# Nanobody design against a Parageobacillus toebii acylglycerol kinase family protein

Target sequence: MKLYFIVNPAAKNGRCKKVWKRLEKVLRQKHISYEVFFTEKQGDGKRIARQIIESTSETAAIIAIGGNGTVHEIANGVFPFKHGIVGNIPAGTGNDFSRGIRIPNHPRK

Starting nanobody, numbered sequentially rather than by an antibody scheme: QVQLQESGGGSVQPGGSLTLSCAASGYTGGILNMGWFRQAPGKENEGVAAIDIRYGDTTYADSVKGRFTISRDNAKDTVYLRMNSLKPEDTAIYYCASLNFSEGGYFAYYYWGQGTQVTVSS

In silico complex, binder last:
Amino acid sequence: MKLYFIVNPAAKNGRCKKVWKRLEKVLRQKHISYEVFFTEKQGDGKRIARQIIESTSETAAIIAIGGNGTVHEIANGVFPFKHGIVGNIPAGTGNDFSRGIRIPNHPRK
Amino acid sequence: QVQLQESGGGSVQPGGSLTLSCAASGYTGGILNMGWFRQAPGKENEGVAAIDIRYGDTTYADSVKGRFTISRDNAKDTVYLRMNSLKPEDTAIYYCASLNFSEGGYFAYYYWGQGTQVTVSS
């Protein structure tokens, strides 16, 4: 399974950028492989998610850091591909995800 | 747990129309989109159409663009797939699907209905 982050660094008055920086430290400390992409405008989340999901047949976790707009754009880009898992890390005040990111098993039909 | 209830399948002649519906219940997290997948005999599932529950954006497979329309009711609990100009190639089991988060989870998964048969034959 591959990890991909789509970050809107301007979201929540810049809080999403801070959330990403803290998460990136944890990922590097744990030697977790990932790719990251940053959005600049509305629609980027869909476009980037589509490019990711089309680039691999491996299970891909595509994780939003950017609020509801970003997570919905990613979801719309992953349809209709079943090997995409959509994640959302809340960018609310005081959230702390450094304590353990658990990667789920992909559900099977 | 999410439950999806489909209806509206049946048999129709080429050029005919059908409307499928799907009601969602039992979800505890947010729904991102709802849509339809189909599986023809001996083929893999393919996505047909999806609608974003919050923003209303729609996505269609190229094979159905201009013929199929996905919509939702005002309560956002039910989605519809209006299928016009049906062709024999549209014959399949149509599955309603909901992409939504589990309670307390950071990840969203597709949940599936039981499927409804659509048959288009001369």

Nothing was measured at the bench; all structures and effects on binding were predicted by a model.

1. The first variant carried I31->G, D52->F, F101->I and Y110->F. Binder D52 had hydrogen-bonded to target H72 and N76, F101 had rested on target N88, and I31 and Y110 had grazed target H72 and F79, respectively. With these edits, the modelled complex seemed far more loosely bound than with the parent, the starting nanobody. No reliable pose emerged. Losing the aspartate's hydrogen bonds was one possible cause.

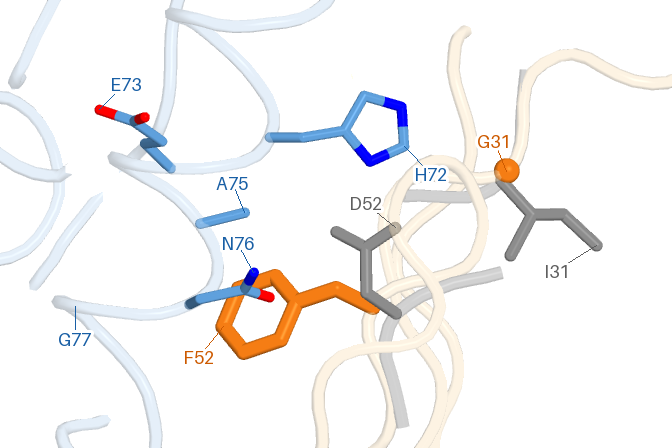
D52->F and I31->G on the parent's pose near target H72 and N76, with old side chains gray, new ones orange and target residues blue. Each close-up shows one of several predicted models, with close polar atoms joined by dashes; the text follows the consensus of the predictions, so the two can differ.

2. D52->E and Y55->D changed the same aspartate and a tyrosine lying against target G69 and H72. The resulting complex was predicted to be far looser than the parent's. The binder could not be placed with confidence; glutamate kept the charge but may have been too long for the original hydrogen bonds.

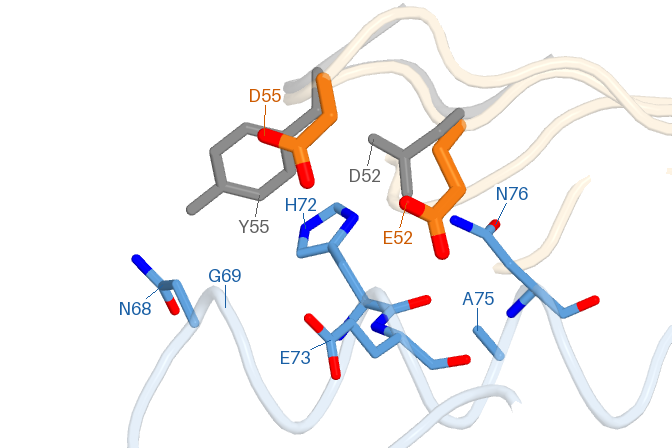
D52->E and Y55->D on the parent's pose near target G69, H72 and N76.

3. Y55->G removed that tyrosine's side chain, and F107->Y added a hydroxyl to a ring nestled among target I63, I85, G87 and P104. The computed verdict was essentially unchanged binding, so the parent stayed. Y107 kept those neighbours and reached target R102, while G55 made no lasting contact and binder R54 left target N68. Either both edits mattered little or they cancelled out.

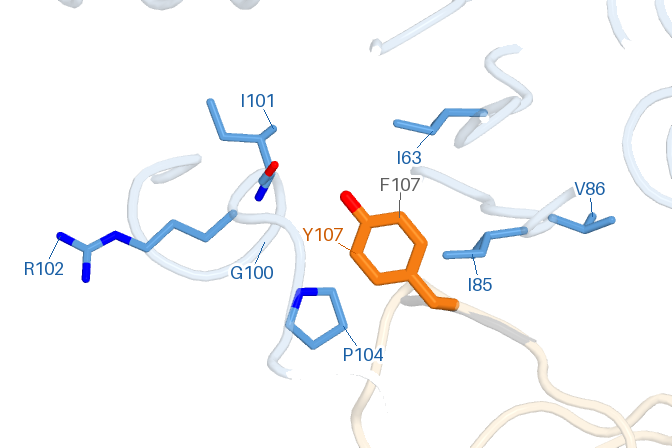
F107->Y among target I63, I85, R102 and P104.

4. Y55->F and Y110->S replaced two tyrosines, the first against target G69 and H72, the second brushing target F79. Compared with the parent, they produced far looser predicted binding. There was no dependable pose, and the old contacts did not explain so large a loss.

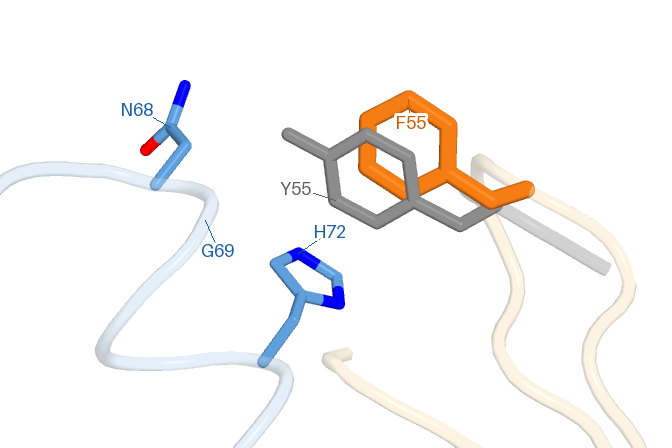
Y55->F on the parent's pose near target N68, G69 and H72.

5. L99->Q and F107->D altered CDR3, where L99 had touched target A75 and F107 had sat against target I63 and I85. With this pair, the modelled complex seemed much more loosely bound. No convincing pose formed, plausibly because burying polar or charged groups against nonpolar surface costs them their bonds to water.

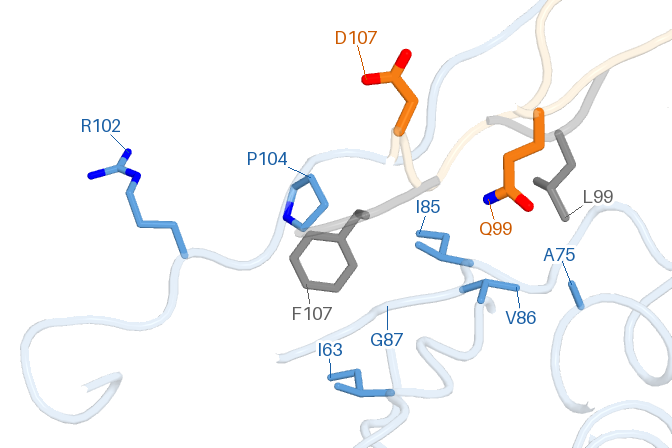
F107->D and L99->Q on the parent's pose near target I63, A75 and I85.

6. R54->E reversed the charge of a residue leaning on target N68 and H72, and F107->Y revisited the ring beside target I63 and I85. The complex was predicted to be tighter than the parent's, and this variant became the parent. E54 hydrogen-bonded to target N68 and H72, and Y107 to the target R102 backbone. Binder N33 and Y55 gained hydrogen bonds to the target A75 backbone and N68, respectively. These polar contacts probably helped, though neither edit was tested alone.

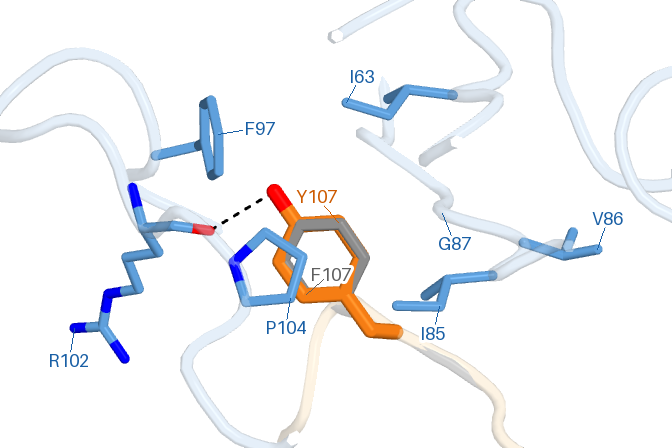
F107->Y beside target I63, I85, F97 and R102.

7. Next came N33->A, A50->W, Y109->K and Y110->R. N33 had bonded to the target A75 backbone, while A50, Y109 and Y110 had touched target F79, I85 and K82, respectively. The computed verdict was improved binding, and all four edits were carried forward. W50 spread over target N76, F79 and P80 and hydrogen-bonded to the N76 backbone. A33 met target F79, R110 bonded to the backbone of target F79 and F81, and binder K109 had no stable partner. The broad indole and arginine's ability to donate hydrogen bonds to carbonyls may both have contributed.

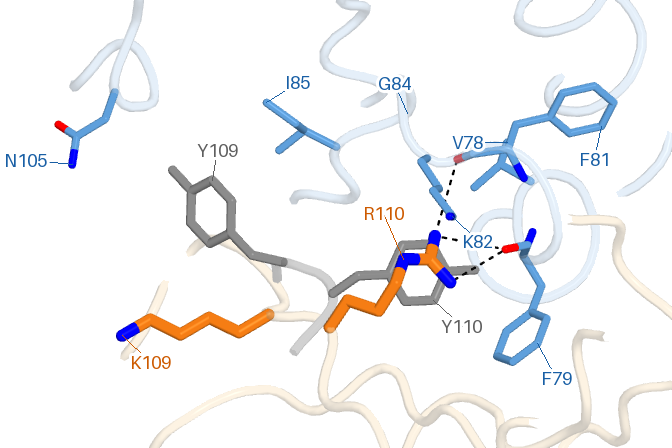
Y110->R and Y109->K near target F79, F81, K82 and I85.

8. I53->P and N100->S changed two loop residues with no persistent target contact. Compared with the parent, they produced tighter predicted binding, making this variant the new parent. Neither new residue engaged the target, but binder A33, Y55 and Y107 gained contact with target A75, G69 and R102, respectively, while binder L32 lost a backbone hydrogen bond to target H72. The benefit was presumably indirect, perhaps through loop shape, which proline restricts.

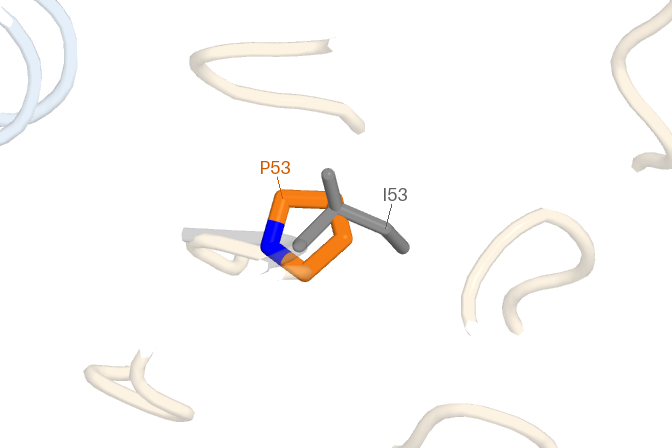
I53->P, with no target residue near enough to draw.

9. Y55->N and F101->D removed two rings. Y55 had bonded to target N68 and covered G69 and H72, while F101 had lain against target V71 and N88. The complex was predicted to be far looser than the parent's. N55 only skimmed target N68, and D101 held no contact. Since glycine at 55 had been tolerated in variant 3, the charge at 101 was the likelier cause.

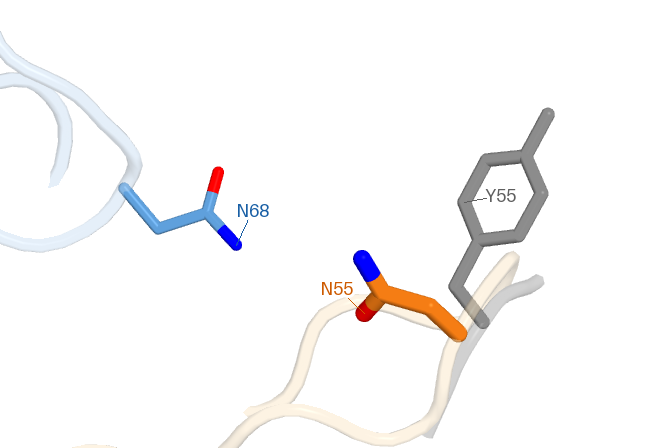
Y55->N near target N68, with the parent laid onto the new pose.

10. This variant combined I51->V, Y55->W, L99->A and A108->S. I51 had grazed target N76, Y55 had bonded to target N68, L99 had touched target A75 and F79, and A108 had paired backbones with target V86. With these edits, the modelled complex seemed far more loosely bound. V51 and S108 preserved their contacts, but W55 kept only target H72 and A99 only target F79. Binder L32 and A33 also lost target V71 and A75, suggesting poorer packing along that helix.

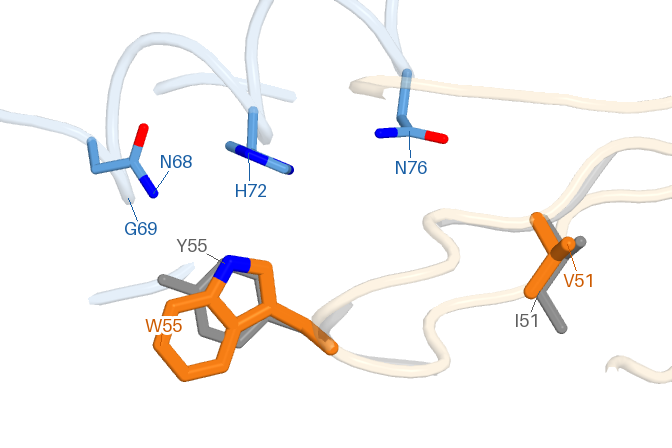
Y55->W and I51->V near target N68, G69, H72 and N76.

11. D52->W, Y106->Q, K109->R and R110->Y came together. D52 had bonded to target H72 and N76, and R110 to the backbone of target F79 and F81. Y106 had paired backbones with target N88 and touched P90 and F97; binder K109 had been free. The computed verdict was sharply reduced binding. No trustworthy pose remained, possibly because tryptophan crowded a polar site while other contacts were also removed.

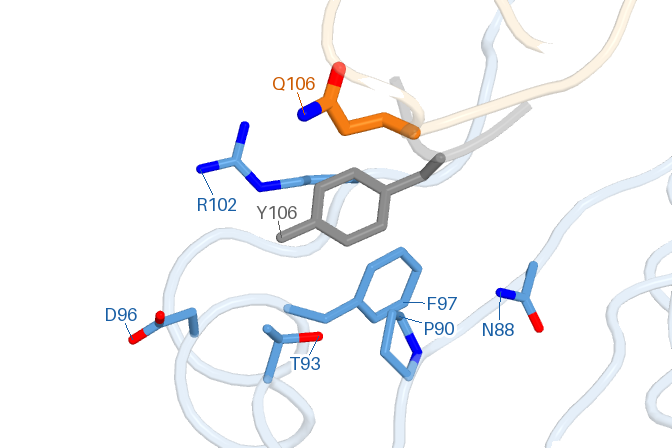
Y106->Q on the parent's pose near target N88, P90 and F97.

12. W50->S shrank the residue covering target N76, F79 and P80, and R110->E reversed the charge beside the backbone of target F79 and F81. Compared with the parent, they produced looser predicted binding. S50 retained target F79 and P80 but lost N76, and E110 merely brushed target F79. Glutamate cannot donate arginine's hydrogen bonds, and new ones from binder E54 and T58 apparently did not compensate.

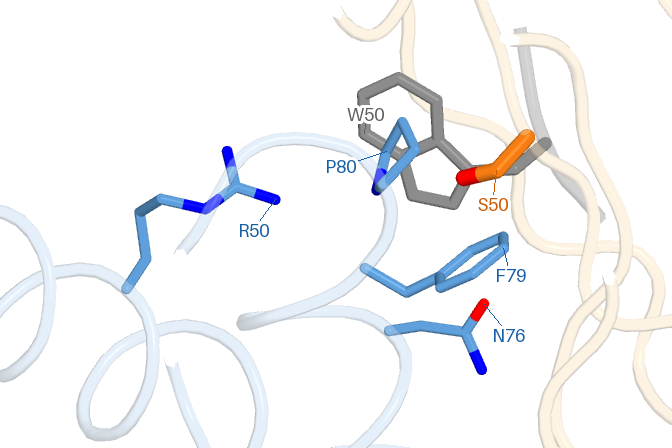
W50->S near target R50, N76, F79 and P80.

13. Y107->W enlarged the ring lying between target I63, I85 and P104, while R110->N shortened the residue bonded to target F79 and F81. With both edits, the modelled complex seemed much more loosely bound. W107 kept the bond to the target R102 backbone and reached target A61 and V86, but N110 lost its hydrogen bonds, and binder F37 and N45 left target K82. Asparagine's short reach or tryptophan's bulk could have been responsible.

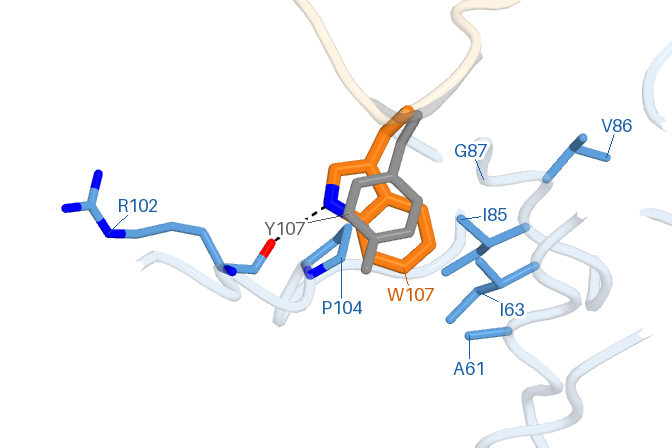
Y107->W among target A61, I63, I85, V86 and R102.

14. L32->F and F101->Y enlarged two residues touching target V71, with L32 also on target H72 and A75, and F101 on target N88. The complex was predicted to be looser than the parent's. F32 kept leucine's contacts, whereas Y101 exchanged its packing for a hydrogen bond to target N88. Binder Y107 also lost target I63 and G87, so the added bulk may have disturbed the fit.

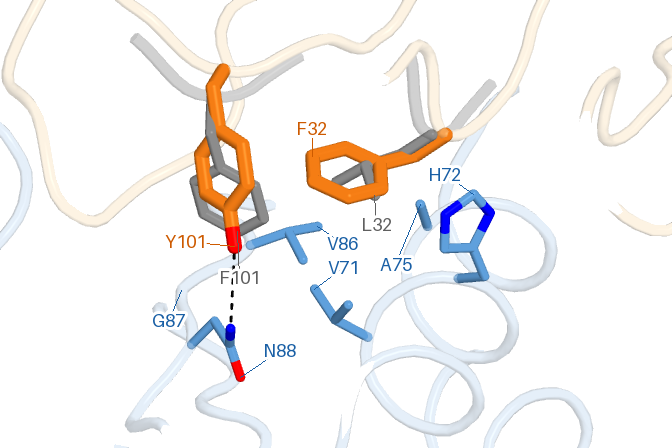
L32->F and F101->Y near target V71, H72, A75 and N88.

15. A33->F and E54->W placed rings where A33 had met target A75 and F79, and E54 had met target H72. The computed verdict was reduced binding. W54 stayed on target H72 and F33 added target N76, but the backbones of binder L32 and D52 lost their hydrogen bonds to N76. Binder W50 and T59 made new ones to it, suggesting an unhelpful rearrangement around that residue.

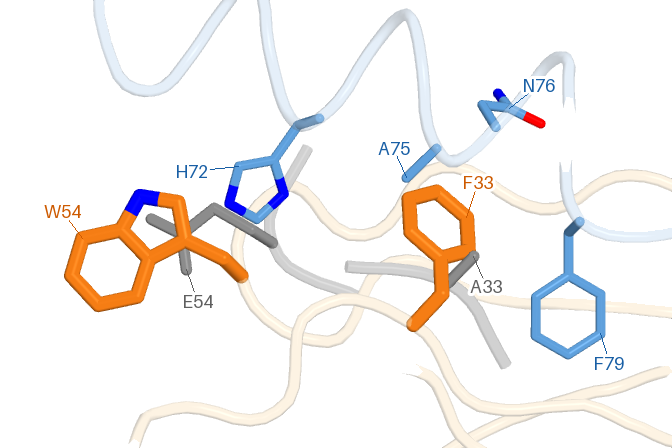
A33->F and E54->W near target H72, A75, N76 and F79.

16. I51->L and Y55->S changed a residue grazing target N76 and the tyrosine on target N68, G69 and H72. Compared with the parent, they produced roughly equivalent predicted binding and were not kept. L51 still grazed target N76, and S55 had no regular partner. Binder E54 gained hydrogen bonds to target N68 and H72, and the binder L32 backbone one to H72, perhaps offsetting the missing ring.

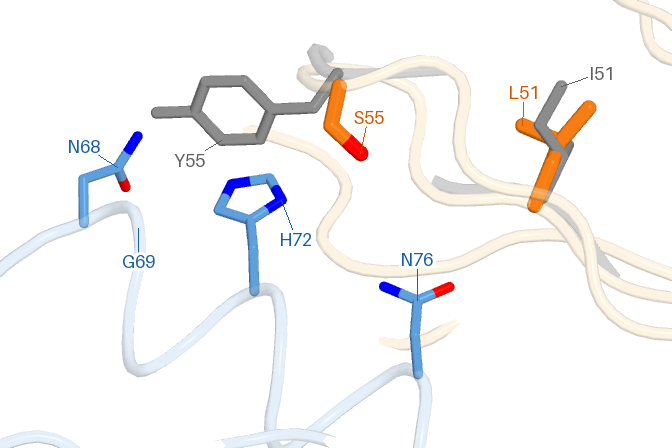
Y55->S and I51->L near target N68, G69, H72 and N76.

Variant 8 was the best design overall, with a confidently modelled interface and far better predicted binding than the start. It carried N33->A, A50->W, I53->P, R54->E, N100->S, F107->Y, Y109->K and Y110->R.

Final sequence: QVQLQESGGGSVQPGGSLTLSCAASGYTGGILAMGWFRQAPGKENEGVAWIDPEYGDTTYADSVKGRFTISRDNAKDTVYLRMNSLKPEDTAIYYCASLSFSEGGYYAKRYWGQGTQVTVSS

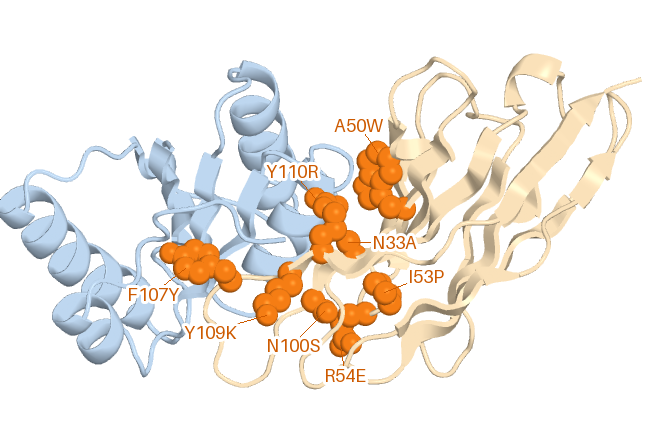
The final complex, with the target pale blue, the binder pale orange and side chains that differ from the start as orange spheres.

Because edits always came in groups, preferences at single positions remained inferences. Along target V71 to P80, the predictions favored a binder with leucines at 32 and 99, a small residue at 33, a broad aromatic at 50 and a short hydrogen-bonding aspartate at 52. In CDR3 they favored phenylalanine at 101, backbone pairing from 106 and 108 to target N88 and V86, tyrosine at 107 against target I63 and I85, and a long hydrogen-bond donor at 110. Binder P53 and S100 were favored as a pair, glutamate suited 54, and the ring at 55 appeared dispensable. The predictions disfavored variants that enlarged binder positions 32, 33 or 52, put acidic residues at 101 or 107, or gave up L99 or R110.